A nanobody against a DUF3551 protein from Tardiphaga

A tyrosine on a short β-strand was the most distinctive residue of this site on a DUF3551 domain-containing protein from Tardiphaga sp. It offered a binder both an aromatic face and a hydrogen-bonding hydroxyl.

Target sequence: MKYRLNYLWAIIAVVVSSSSAFADITYNNPRVNNRPVDWCLNPAVQCGRPAADRFCEIAHAGTAVRFHGQRSAVATLILSNKQMCTLNRFDHCDRFDKIVCSATRFD

Starting nanobody: QVQLQESGGGLVQPGGSLRLSCAASGTTLSGNTLGWYRQAPGKERELVASIVEENTAGYAESVEGRFTISRDNVKNTLYLQMNSLKPEDTAMYYCRDFTRRSWGQGTQVTVSS

The predicted pose of the binder on its target:
């Protein structure tokens, strides 16, 4: 490689700023304060993704990429205000049996 | 002043096991969200296991079923039991206390024939 103008310096200086690959983190039967996490972030509203995202935030593991809910056999914890959803004859509580978080680097 | 010290790394053959420890001083680990990260040469540091407060453990897909995170609040120590080790698990392993935003110094795990 002769007659090199200064263009070789340009090839060496390629800096690629890209998003890092992140491992997804799977939480089975997630609990906070020793209670199953309620399907809803607030009582009966913001259910599914909003509550799953809040859990991932508490876990320092980014945001939810997948999640699955089911009927809870026990009282559940509502993450927004730490109130309990309690079971009775006319009410039910739903919970997560799985949350998958997209773990990102936080500092 | 919080200090985290990892230990238990070493050289093992594929299929072997290691148990990593992370001893804490200057803080208590009880109730905190804690994790194990690893960093292989030329790669970003990645979360491989975490324990959310006292109850929920989560795992990266690459280690699920092989690694187990746990803590002993009496000894103020976080553990990572690593079974069925593979060459791909070769990395520097770090513990972290997310509640205190603390890192340890790291312990090397090398899985090689």
């Amino acid at each position: 490689m002769k007659y090199r103008l200064n263009y070789l310096w340009a090839i060496i200086a390629v800096v690629v700023s890209s998003s890092s690959a992140f491992a997804d983190i799977t939480y089975n039967n997630p609990r906070v304060n020793n209670r199953p996490v309620d399907w809803c972030l607030n009582p009966a509203v913001q259910c599914g993704r909003p509550a799953a995202d809040r859990f991932c935030e508490i876990a320092h593991a980014g945001t939810a990429v997948r999640f699955h809910g089911q009927r809870s056999a026990v009282a559940t914890l509502i993450l927004s205000n730490k109130q309990m959803c309690t079971l009775n004859r006319f009410d039910h509580c739903d919970r997560f049996d799985k949350i998958v978080c997209s773990a990102t680097r936080f500092d | 002043q919080v200090q985290l010290q990892e230990s238990g790394g070493g050289l093992v053959q594929p299929g072997g096991s290691l148990r990593l420890s992370c001893a804490a001083s200057g803080t208590t680990l009880s109730g905190n969200t804690l994790g194990w990260y690893r960093q292989a040469p030329g790669k970003e540091r990645e979360l491989v296991a975490s324990i959310v407060e006292e109850n929920t453990a989560g795992y990266a897909e690459s280690v699920e079923g092989r690694f187990t995170i746990s803590r002993d609040n009496v000894k103020n120590t976080l553990y990572l039991q690593m079974n069925s080790l593979k060459p791909e698990d070769t990395a520097m392993y770090y513990c972290r206390d997310f509640t205190r935003r603390s890192w340890g110094q790291g312990t090397q795990v090398t899985v090689s024939s």

Every structure and outcome described here came from computation, not experiment. Residues are numbered sequentially along each chain, without an antibody scheme.

In the starting model, the binder's CDR2 met the target's Tyr27 through Ser50, Val52 and Thr56, while CDR3 reached the target's His60 and terminal Asp107. Each variant was made from the incumbent, the best binder design up to that point.

The first variant, with glutamate in place of Thr56 and valine in place of Tyr59, ranked far worse. Thr56 had rested against the target's Tyr27 and Pro30 and hydrogen-bonded to its Arg31 backbone, while Tyr59 had paired backbone to backbone with its Thr26. The model could not place the variant reliably, and neither replacement could be blamed alone.

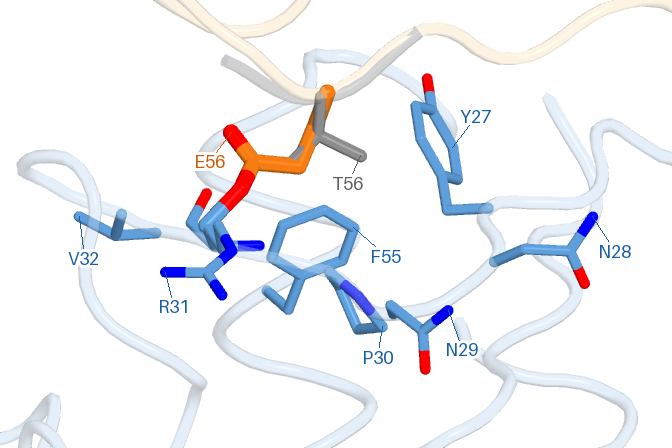
Glutamate (orange) in place of Thr56 (gray), with target residues in blue, including Tyr27, Pro30 and Arg31. In every panel, a dashed line is a polar contact in that particular model; a bond that most other predictions lack is treated as absent in the text.

Tryptophan in place of Gly58 was predicted to be severely damaging. The glycine had only grazed the target's strand from Ile25 to Tyr27, and the variant gave no dependable complex. There was probably no room for an indole so close to the strand.

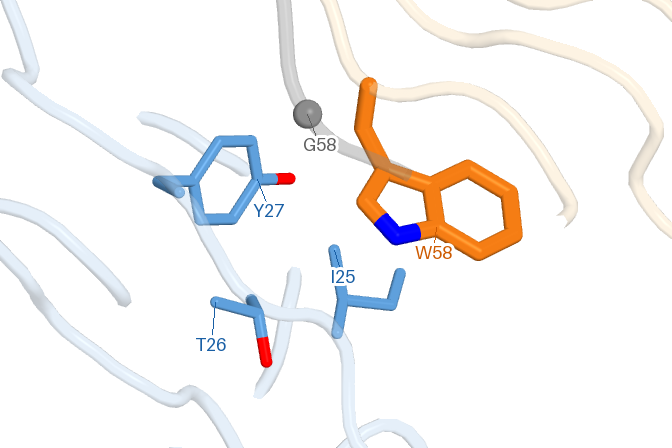
Tryptophan in place of Gly58, beside the target's Ile25, Thr26 and Tyr27.

Serine in place of Asn55, with arginine in place of Gly58, scored far below the incumbent. Asn55 had touched the target's Arg31 and hydrogen-bonded to its Asn34, whereas the variant's position was uncertain. Crowding at 58 may have sufficed, although serine might also have been too short for those bonds.

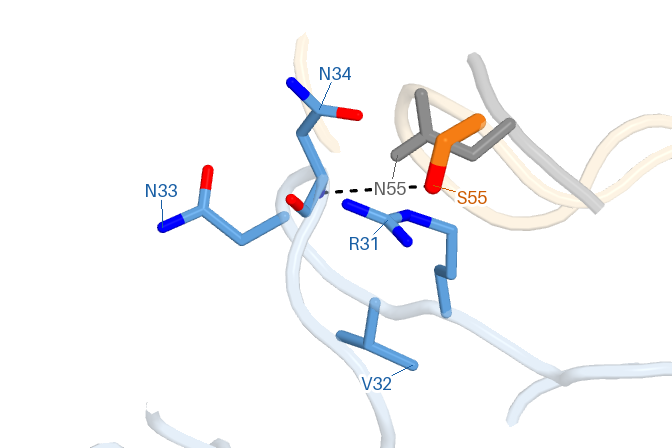
Serine in place of Asn55, with the target's loop from Arg31 to Asn34.

Tyrosines in place of Arg96 and Phe98 were predicted to be tolerated, but were not kept. Tyr98 still met the target's His60. Tyr96 merely brushed the target's Asp107, giving up the arginine's salt bridge to it and hydrogen bond to the neighbouring Phe106 backbone. The contacts did not explain why these losses cost so little.

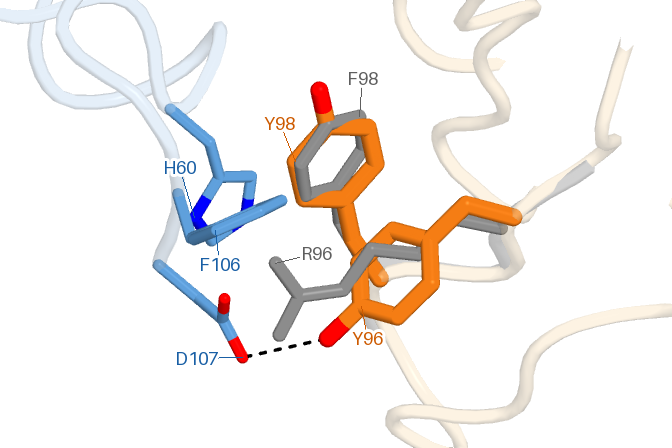
Tyrosines in place of Arg96 and Phe98, with the target's His60, Phe106 and Asp107.

With aspartate in place of Thr33 and tyrosine in place of Thr56, the nanobody was much less likely to bind, by the model. No credible complex emerged. Thr33 had lain against the target's Ala59 and His60, so a buried charge there, a bulky ring at 56, or both could have been responsible.

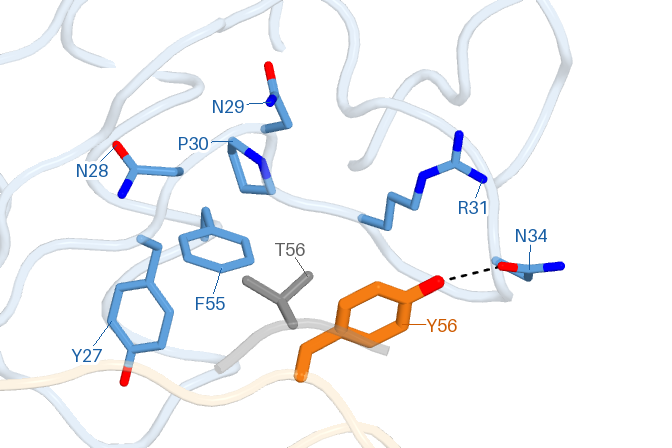
Tyrosine in place of Thr56, near the target's Tyr27, Pro30, Arg31 and Phe55.

Serine in place of Thr56 and leucine in place of Gly58 ranked far worse, leaving the binding geometry unresolved. Serine retained a hydroxyl but offered less surface to the target's Tyr27 and Pro30. The earlier result with tryptophan made position 58 the likelier cause.

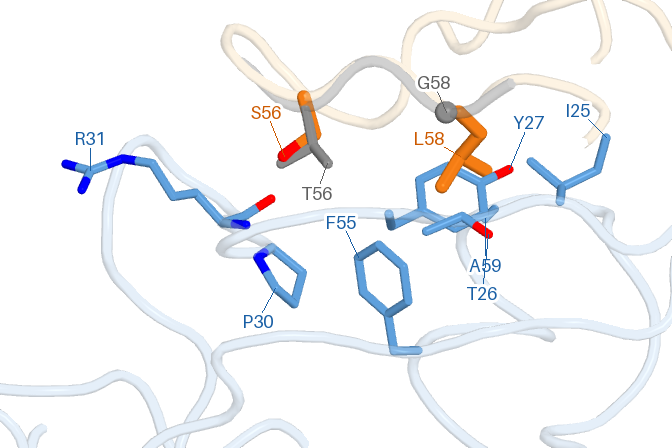
Serine in place of Thr56 and leucine in place of Gly58, laid onto the earlier design's pose near the target's Ile25, Tyr27 and Pro30.

Alanine in place of Val52, with aspartate in place of Tyr59, was predicted to diminish binding. Valine had touched the target's Tyr27, Phe55 and Ala59, of which alanine reached only Ala59. Asp59 preserved the backbone bond to the target's Thr26. Lost hydrophobic contact was a plausible cause, apparently not offset by a new salt bridge from the binder's Glu61 to the target's Arg66.

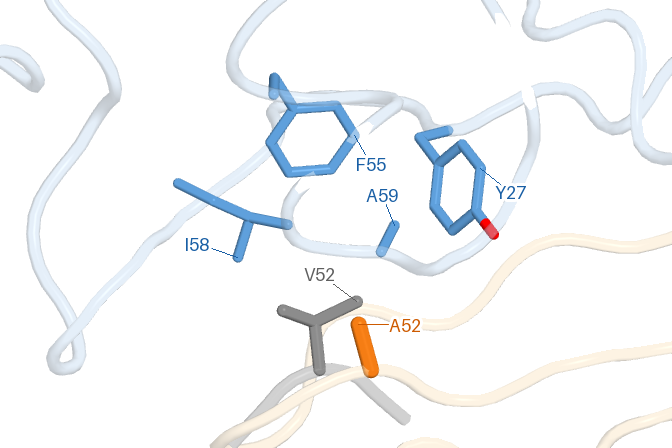
Alanine in place of Val52, with the target's Tyr27, Phe55, Ile58 and Ala59.

A variant with isoleucine in place of Thr33 and phenylalanine in place of Ser50 scored far below the incumbent and could not be positioned with confidence. Phenylalanine lacked the hydroxyl that had bonded to the target's Tyr27, and either larger side chain could have crowded the interface.

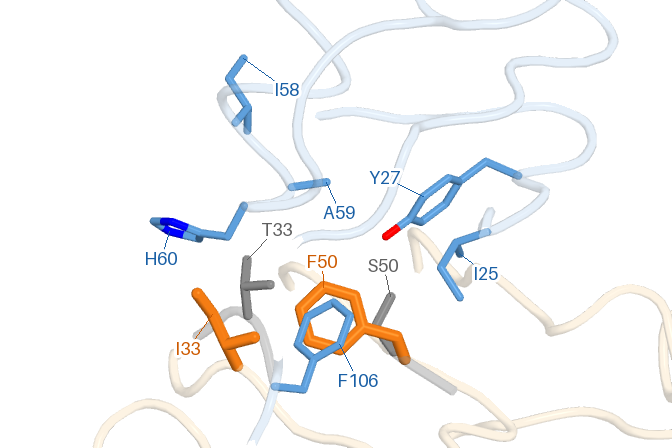
Isoleucine in place of Thr33 and phenylalanine in place of Ser50, near the target's Tyr27, Ala59 and His60.

Lysine in place of Arg101 left the ranking about the same and was not adopted. The arginine had hydrogen-bonded to the backbone of the target's Asp107, while the lysine found no lasting partner, suggesting that this bond contributed little.

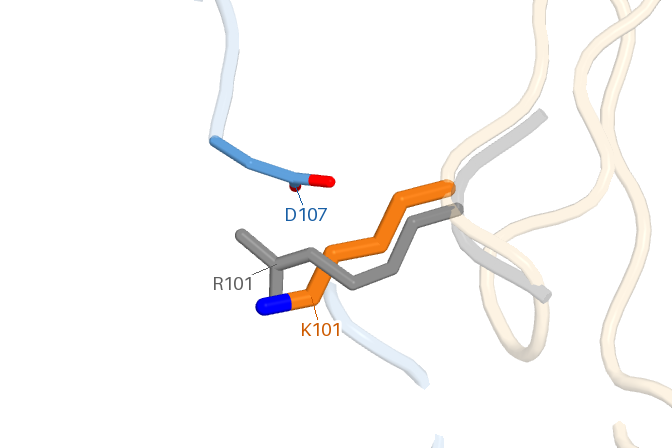
Lysine in place of Arg101, with the target's Asp107.

Tyrosine in place of Ser50 was predicted to diminish binding greatly. Where serine had bonded to the target's Tyr27, tyrosine gave no trustworthy arrangement. A hydroxyl alone was evidently insufficient, and small size probably mattered.

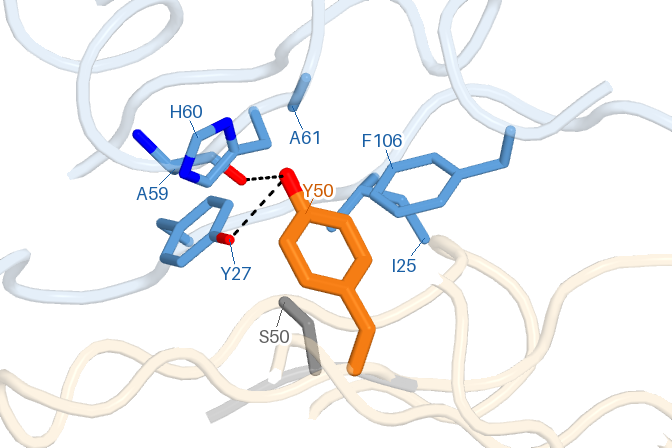
Tyrosine in place of Ser50, near the target's Tyr27, Ala59 and His60.

Valine in place of Thr33, with threonine in place of Arg100, ranked better and became the incumbent. Valine kept the contacts with the target's Ala59 and His60, exchanging a hydroxyl for a methyl that may have suited them better. The binder's Glu53 also gained contact with the target's Val32, while its Val52 lost touch with the tyrosine. Position 100 had no stable contact before or after, but its contribution could not be excluded.

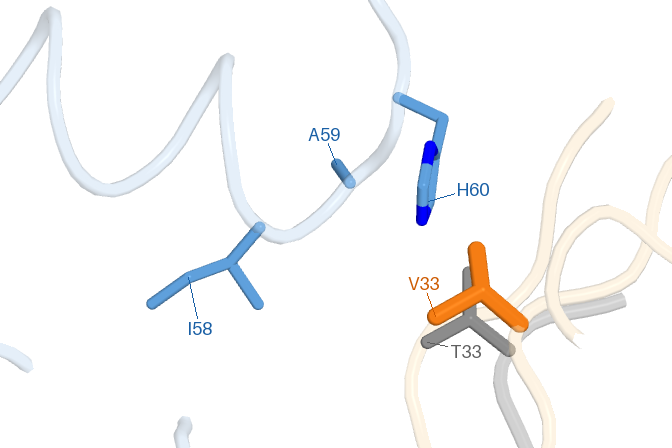
Valine in place of Thr33, with the target's Ile58, Ala59 and His60.

Threonine in place of Ala57 was predicted to be advantageous and was carried forward. Both residues only skimmed the target's Thr26 to Asn28, so local contacts did not explain the gain. Farther away, the binder's Phe98 came against the target's Asp107.

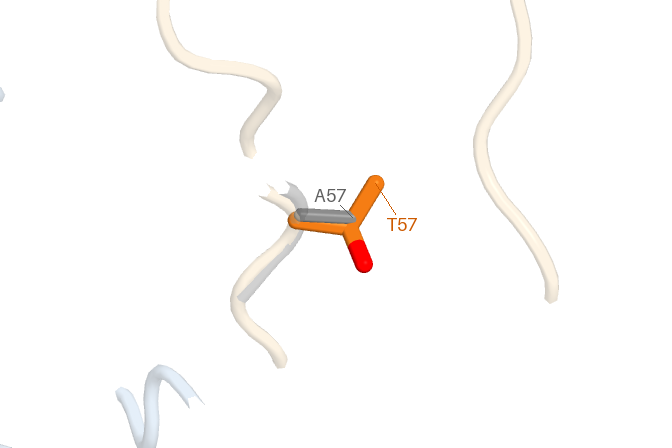
Threonine in place of Ala57, with no target residue close enough to draw.

Methionine in place of Thr57 scored about level with the incumbent, and threonine stayed. The longer side chain engaged the target's strand no more closely, consistent with a position facing away from it.

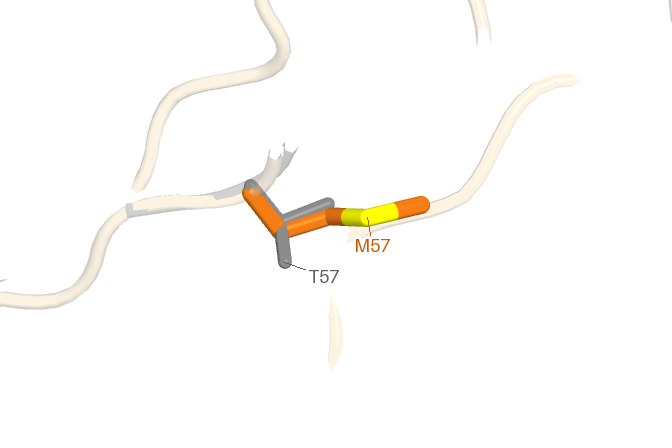
Methionine in place of Thr57, with no target residue near enough to show.

Asparagine in place of Phe98, with lysine in place of Arg101, was predicted to boost binding, and both were kept. Asn98 retained contact with the target's His60 but left its Asp107. Lys101 formed a salt bridge to that aspartate, whereas the incumbent's arginine had no persistent contact. The binder's Tyr37 also met the target's Phe106. Since lysine alone had been neutral earlier, the smaller residue at 98 may have helped it reach the acid, though the background had changed too.

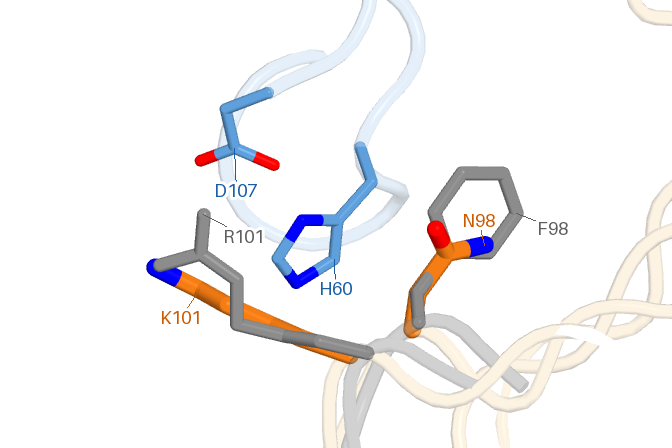
Asparagine in place of Phe98 and lysine in place of Arg101, with the target's His60 and Asp107.

Tyrosine in place of Glu53 was predicted to be tolerated, without displacing the incumbent. The ring stayed against the target's Val32 and reached its Ile58, but a hydrogen bond to its Asn33 backbone disappeared. Gain and loss may have cancelled.

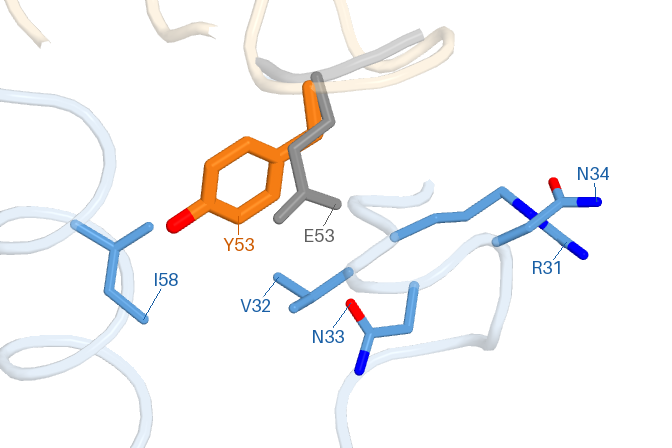
Tyrosine in place of Glu53, near the target's Val32, Asn33 and Ile58.

Phenylalanine in place of Tyr59 and lysine in place of Arg96 ranked about the same and were set aside. The backbone bond to the target's Thr26 and the salt bridge to its Asp107 both survived, as might be expected of such conservative replacements.

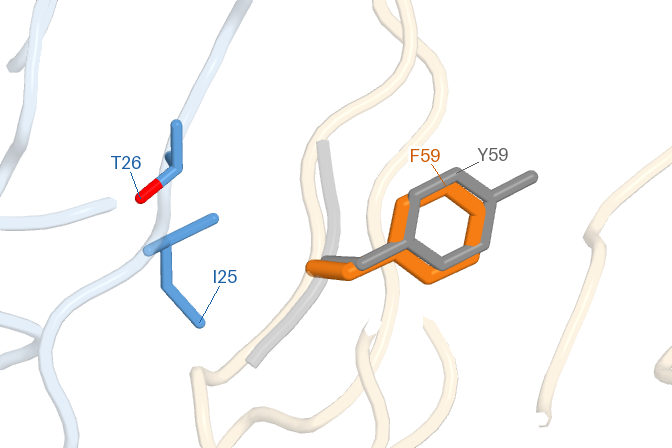
Phenylalanine in place of Tyr59, beside the target's Ile25 and Thr26.

Arginine in place of Ser50 and tyrosine in place of Asn55 made binding far less likely, by the model. Arg50 bonded to the target's backbone at Ala59 and His60 instead of to its Tyr27, and Tyr55 leaned on the target's Asn34 without the former hydrogen bond. The new contacts appeared to be poor substitutes, though the replacements were not tested separately.

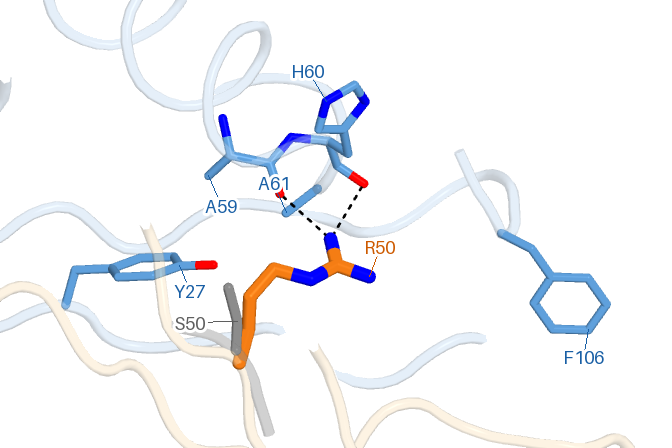
Arginine in place of Ser50, near the target's Tyr27, Ala59 and His60.

Alanine in place of Val52, with proline in place of Arg96, scored far below the incumbent. The nanobody shifted, and Ala52 scarcely reached the target's Ile58 and Ala59. Pro96 met the target's Phe106 but lost the arginine's bonds to its Asp107. Because tyrosine at 96 had been tolerated without a salt bridge, proline's backbone constraint or the smaller side chain at 52 seemed a likelier cause than lost charge alone.

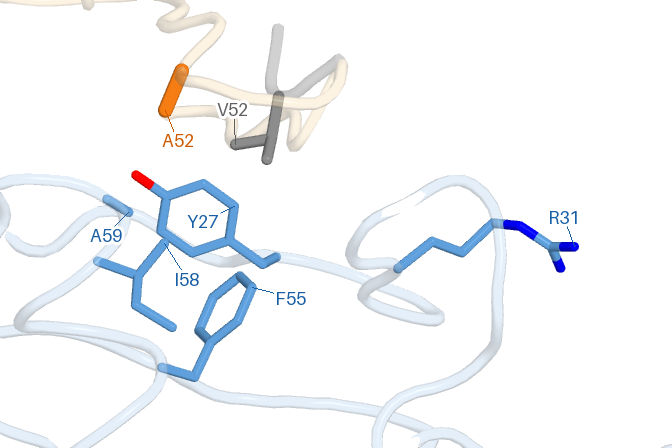
Alanine in place of Val52, near the target's Tyr27, Phe55, Ile58 and Ala59.

The best design overall carried Val33, Thr57, Asn98, Thr100 and Lys101. It ranked far better than the start, with a confidently predicted interface.

Final sequence: QVQLQESGGGLVQPGGSLRLSCAASGTTLSGNVLGWYRQAPGKERELVASIVEENTTGYAESVEGRFTISRDNVKNTLYLQMNSLKPEDTAMYYCRDNTTKSWGQGTQVTVSS

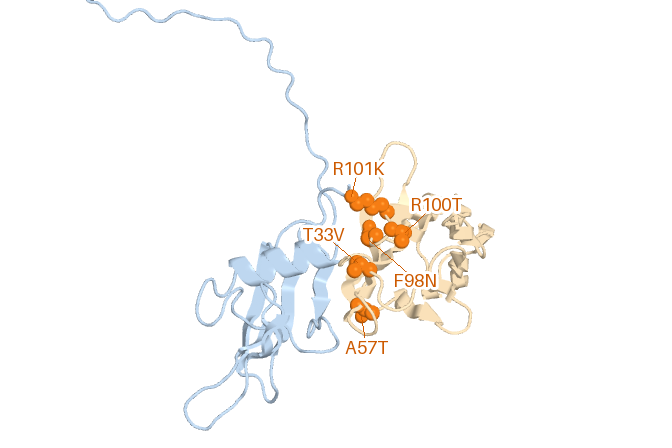
The final complex, with the target pale blue, the binder pale orange and side chains that differ from the start as orange spheres.

The predictions favored a binder whose CDR2 fitted closely around the target's Tyr27: a small hydrogen-bonding serine at 50, valine at 52 and glycine at 58. The binder's Asn55 and Thr56 bonded to the adjoining target loop and seemed worth keeping, although neither was replaced alone. Position 59 held the target's Thr26 through its backbone and accepted phenylalanine as well as tyrosine.

Around this core, the preferred design set valine at 33 against the target's Ala59 and His60, asparagine at 98 against that histidine, and basic side chains at 96 and 101 beside the target's Asp107. Framework residues covered the target's Phe22, Ile25 and Phe106. The models argued against bulk at binder positions 50 and 58 and, less conclusively, against alanine at 52, aspartate at 33 and proline at 96.